Q: What are the sequences?

A: The target is a NERD domain-containing protein from Streptomyces, possibly just one domain of it: MSTTMRARAERVVNTAVYGVATGAAGALVGAFTGGLGWALLIGGAAGVAGGKVGSGRPDSATRANARLTKLTSQELAPLTREGWYLLHGRAIGQDEDRVYHLCVPPTAHLVVVVMNWAWPQGATIFLDGAGELHAGGADASVAVDWVLHAADTVDNALKDRRKELGSTGIAQVLPVHDATVDNNGHVQFHQDHNDEDREINIVQGEALLDKMRTVTKSHNESRRTRRAAHNIFVFLDNAFPLAS

The starting design is a 66-residue minibinder: RRLELDDDEFKLLAALYLQFYFFVDEDDDDAFFADFTDDDRELFRAFEDQYSVPEVHRRFLEILAR

Backbone model:
């Protein structure tokens, strides 16, 4: 790094830290540094990093949620290197028993809602010949209903902010860690929900990353979409707090 | 080449990277790079190739919080 570049970078750091243009309104560097813009960028992202680390007394349901959240977070982790913004361990609406991940691709064209669910251990999840979803005798419709309602909640919140955040879609995914997902680890289930055909992707945990990577196929990534993805991420972080 | 950066070096490159990605309009790229040497441009491009925007943003904030 040249001496000139180092000095310039140090001024930008100082501007970012204090959130104020460093008296260089007429300078070329001053045209690229917005003290208020840096304050919003740092303040919004710091809210994500400052989440509480709770260690309440776990019952078996709370312990299962913590384990599933950890497994899903670990599978999603490489997406950050690929430009995704990830929010782990979130509560959506008044659902205190479910723990969600909110994932924003760098293309900013949709938000992926990922819901953890405690499937029966050793079950096989599959679609029968009539297209009905089976989960080892458990009623899979409960998991589907929960993830669709969570996705609707997130979608409505985003639509209320369309002028600020742009147009975004919603997708819903159910990762599976303790059961087997048939059809090579990926079941696409379709359900009518509020007069729309909704697709729920039920995905073996080790196939989750590859499924998420298909989301950005055929979509353009630019500085504008990356800025939009960041703005969506900050909004979602503020709107959907860490689950307690 | 893979960059090996300590926290101070990362912080300085990250500041320029985040400025470029969040505050510089696409029409202003030439002005942003006008005072970069050829070595500076190579370093910046290597940084862009190695790190994503969310990675840089998160690590920048972590370093600032120390």

Q: Where does it sit?

A: Binder helix 1 lies along the target's N-terminal helix and extends toward target L41, R223, R227 and H230. Binder helices 2 and 3 meet target R223, R8 and M1 through M5, while helix 4 reaches target T80 through Y85. All structures, and all gains or losses in binding, are computed rather than measured.

Q: What does D29Y do in binder helix 2?

A: It is predicted to be deleterious. The aspartate forms a salt bridge with target R223, whereas the uncharged tyrosine finds no lasting partner. Binder F20 also loses its backbone hydrogen bond to that arginine.

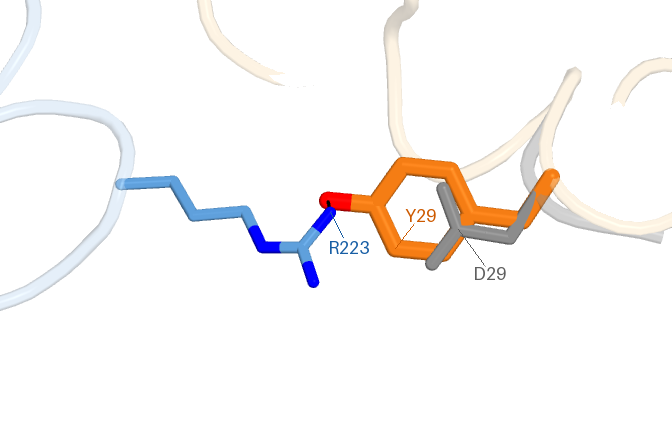
D29Y beside target R223, with the old side chain in gray, the new one in orange and target residues in blue. Throughout, dashed lines are the polar contacts of just the one model drawn; the text goes by what most predictions agree on, which may be fewer bonds.

Q: What about F22Y/E26Q/L43V?

A: This design is predicted to bind much more weakly. In the incumbent, binder F22 rests against target L41, R227 and H230, binder E26 against target R223, and binder L43 against target M1. The variant cannot be placed reliably, and no mutation can be singled out.

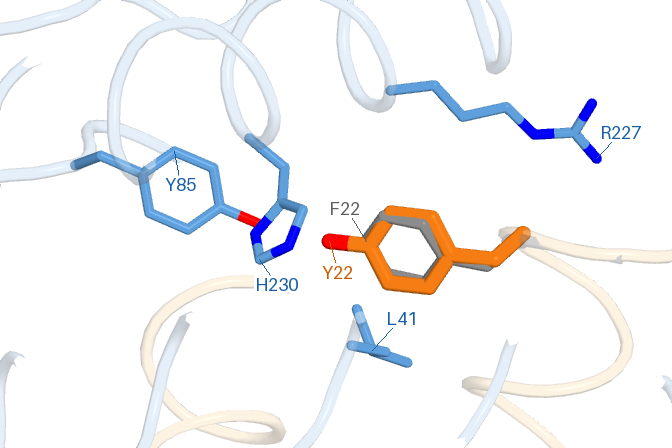
F22Y, overlaid on the earlier pose, with target L41, Y85, R227 and H230.

Q: And L16R/D40F/P54T?

A: The calculation strongly disfavors it. Binder L16 ordinarily contacts target M5, R8 and A9, binder D40 hydrogen-bonds to target S2, and binder P54 lies against target G83 through Y85. Adding positive charge beside R8 or removing those hydrogen bonds could each hurt, but the new pose is too uncertain to tell.

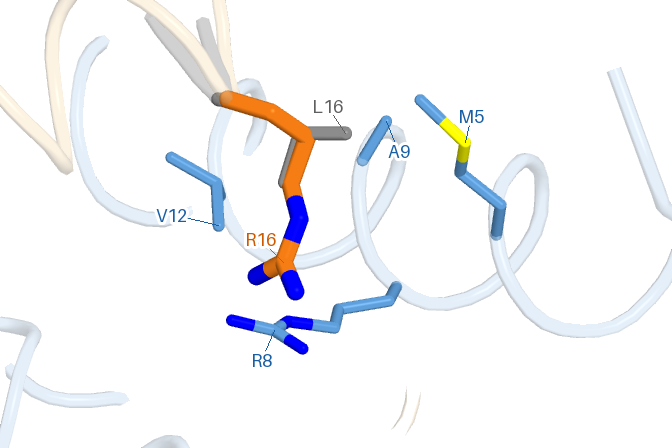
L16R, superimposed on the earlier pose, with target M5, R8, A9 and V12.

Q: How does E55K fare in helix 4?

A: It is expected to reduce affinity. The glutamate touches target T80 and forms a salt bridge with target R81. Lysine would put like charges together, a plausible cause, although no dependable pose emerges.

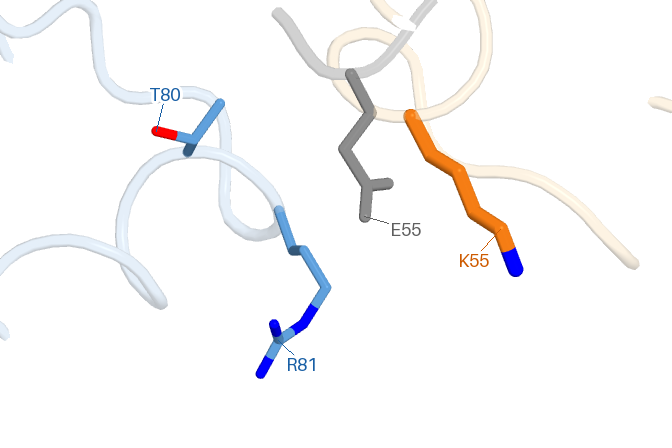
E55K with target T80 and R81.

Q: What happens with Q19M in helix 1?

A: It is predicted to bind worse. Methionine is less polar than glutamine, but both lie against target V12. Binder D35 and H57 even gain contacts with target T4 and H230, respectively, so the contacts leave this result unexplained.

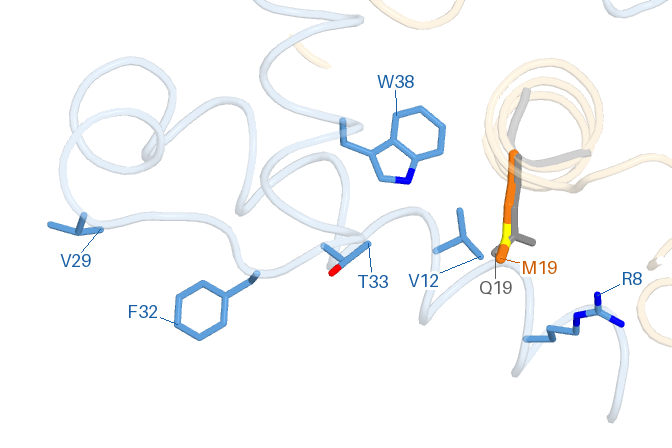
Q19M with target R8, V12, V29, F32, T33 and W38.

Q: And F22D, also in helix 1?

A: A large loss of affinity is expected. The phenylalanine offers a broad nonpolar face to target L41, R227 and H230. A short, charged aspartate probably cannot replace it, even with an arginine nearby, though the variant's position is unresolved.

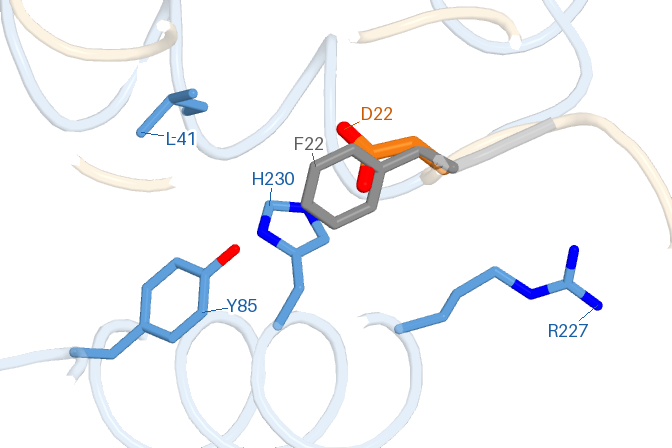
F22D with target L41, Y85, R227 and H230.

Q: What about its neighbor, F23T?

A: It is predicted to be beneficial and becomes the incumbent. The phenylalanine touches target G37, W38 and L41, while threonine keeps only G37. Binder L64 gains target A16, and binder F20 loses its backbone hydrogen bond to target R223. Perhaps the smaller side chain lets the binder settle more comfortably, but the contacts do not establish that.

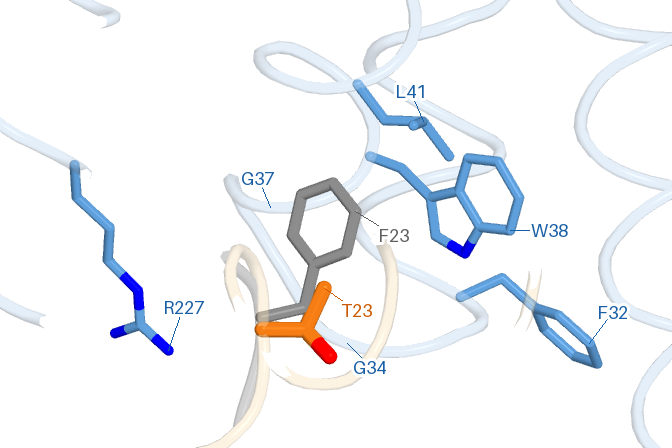
F23T with target F32, G34, G37, W38, L41 and R227.

Q: How does L16S/Q50M/P54L compare with that incumbent?

A: It is predicted to bind far worse. Serine shortens the side chain facing target M5, R8 and A9, and leucine replaces the compact proline against target G83 through Y85. Binder Q50 only grazes target R81 beforehand. With no trustworthy pose, the shares of the loss are unknown.

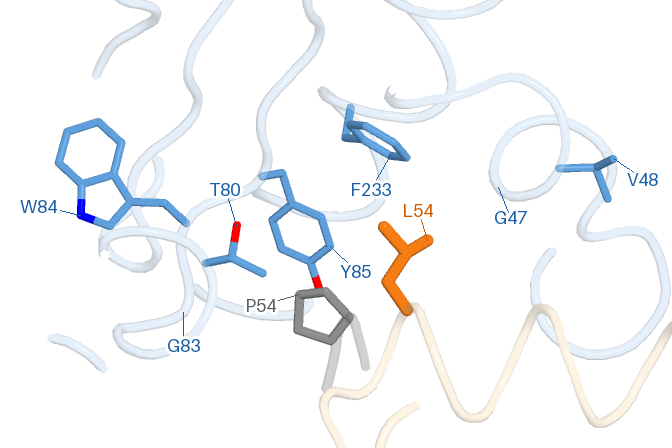
P54L with target G47, V48, T80, G83, W84, Y85 and F233.

Q: What does D40W do in helix 3?

A: It is predicted to be strongly deleterious. Tryptophan touches target M1 and M5 but gives up the aspartate's hydrogen bonds to target S2 and its backbone. Binder L12, L13 and L43 all lose target M1, suggesting that the bulky ring displaces it. A new salt bridge from binder D8 to target R6 apparently cannot compensate.

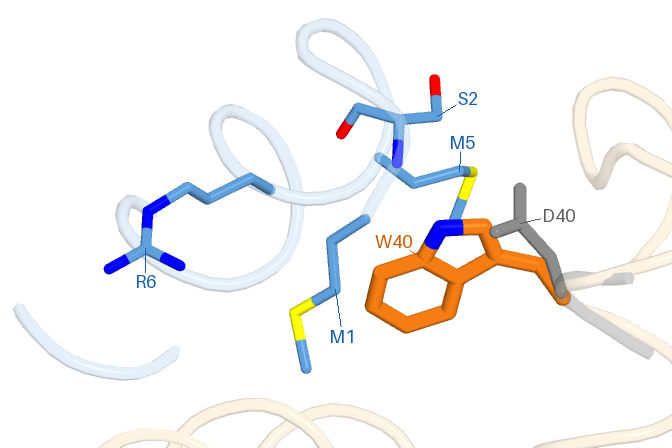
D40W with target M1, S2, M5 and R6.

Q: And F60V in helix 4?

A: The calculation disfavors it. The phenylalanine reaches target A16, whereas valine makes no consistent contact, and binder L64 loses A16 too. Nonpolar character alone seems insufficient without the reach.

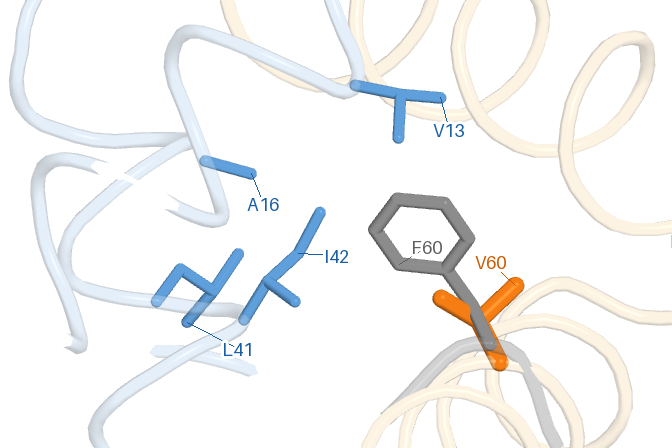
F60V with target V13, A16, L41 and I42.

Q: How does D29E fare?

A: It is predicted to bind much more weakly. Glutamate retains the charge that pairs with target R223, yet the complex is no longer modelled with confidence. Taken with D29Y, this suggests that aspartate's short geometry matters, and that charge alone is not enough.

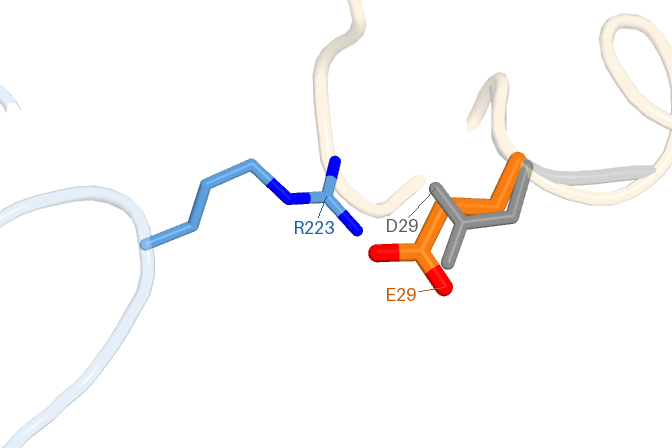
D29E, laid over the earlier pose, with target R223.

Q: What about D40N?

A: It is expected to reduce affinity. Asparagine preserves the hydrogen bonds to target S2 and the contact with target M5, and binder L64 gains target V17. The contacts show no cause, though the missing negative charge may matter, since tryptophan lacks it too.

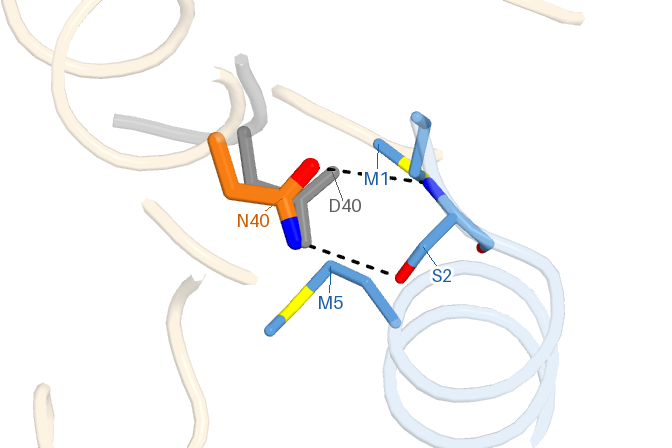
D40N with target M1, S2 and M5.

Q: What happens with V53L/H57E/L61R, all in helix 4?

A: The design is predicted to bind more tightly and takes over as the incumbent. Binder L53 rests against target Y85 and R226, which valine only brushes. Binder E57 trades histidine's hydrogen bond to the target L41 backbone for hydrogen bonds to target Y85 and H230. Binder R61 gives up leucine's contact with target A45 and just skims target L41, which binder F22 no longer touches. Fuller packing and well-matched polar partners may explain the gain, but no mutation is isolated.

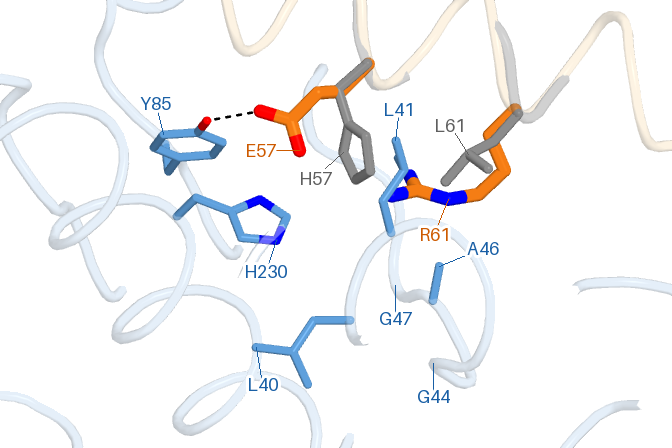
H57E and L61R with target L40, L41, G44, A46, G47, Y85 and H230.

Q: And Y21I in helix 1?

A: It is favored by the calculation and is carried forward. Isoleucine keeps the contact with target R223 and the backbone hydrogen bond to target R227, but drops tyrosine's packing and hydrogen bond with target R226. At target R8, binder F32 gains packing as binder D35 loses it. A compact nonpolar side chain seems sufficient, though the contacts do not show why it is preferred.

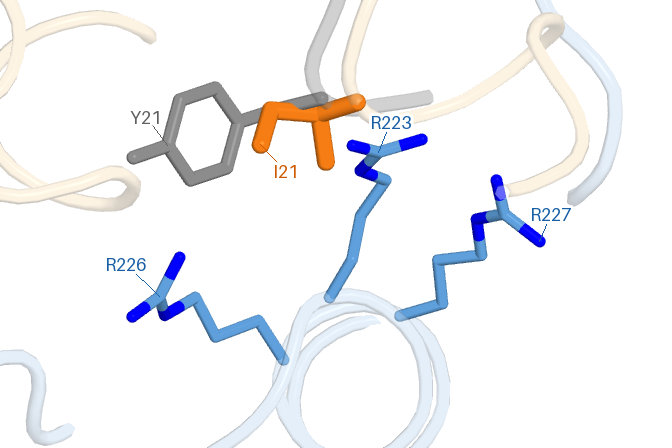
Y21I with target R223, R226 and R227.

Q: How does F22R do?

A: It is predicted to bind worse. Arginine touches target G37 and makes a backbone hydrogen bond to target R227, but loses the ring's packing against target R227 and H230. As with aspartate, a charged side chain appears to be a poor substitute for that flat surface.

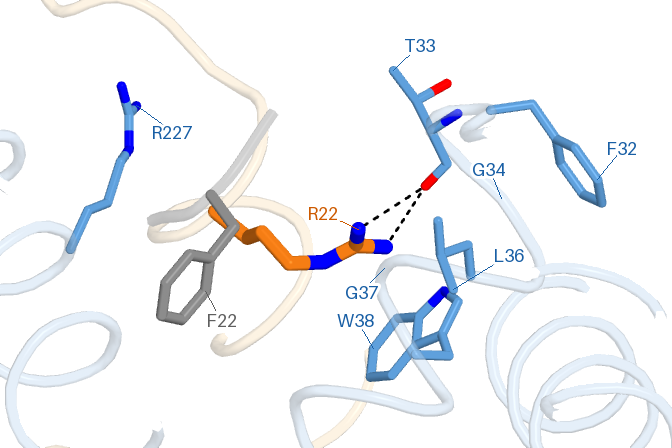
F22R with target F32, T33, G34, L36, G37, W38 and R227.

Q: Which design is best overall?

A: The one carrying Y21I/F23T/V53L/H57E/L61R, which has a confidently modelled interface and is predicted to bind far better than the start: RRLELDDDEFKLLAALYLQFIFTVDEDDDDAFFADFTDDDRELFRAFEDQYSLPEVERRFREILAR

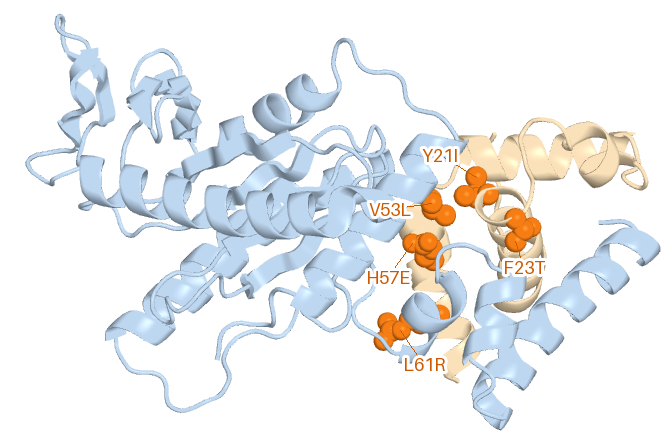
The final complex, with the target in pale blue, the binder in pale orange and side chains that differ from the start as orange spheres.

Q: What does this target want from a binder?

A: The predictions favor acidic residues in specific places: binder D29 at target R223, binder D40 at target S2 and binder E55 beside target R81. They favor phenylalanine at binder 22, against target R227 and H230, and at binder 60, which ends up against target L40. Smaller side chains do better at binder 21 and 23, namely isoleucine and threonine. Binder L53 and E57, facing target Y85, R226 and H230, are favored as a set with R61. Binder L12, L16 and P54 supply nonpolar contacts in the final model, though none is varied alone.

The predictions argue against charge at binder 22, lysine at 55, methionine at 19, valine at 60 and bulk at 40. Even the conservative swaps D29E and D40N are disfavored, so keeping only the charge or only the shape of those aspartates appears insufficient.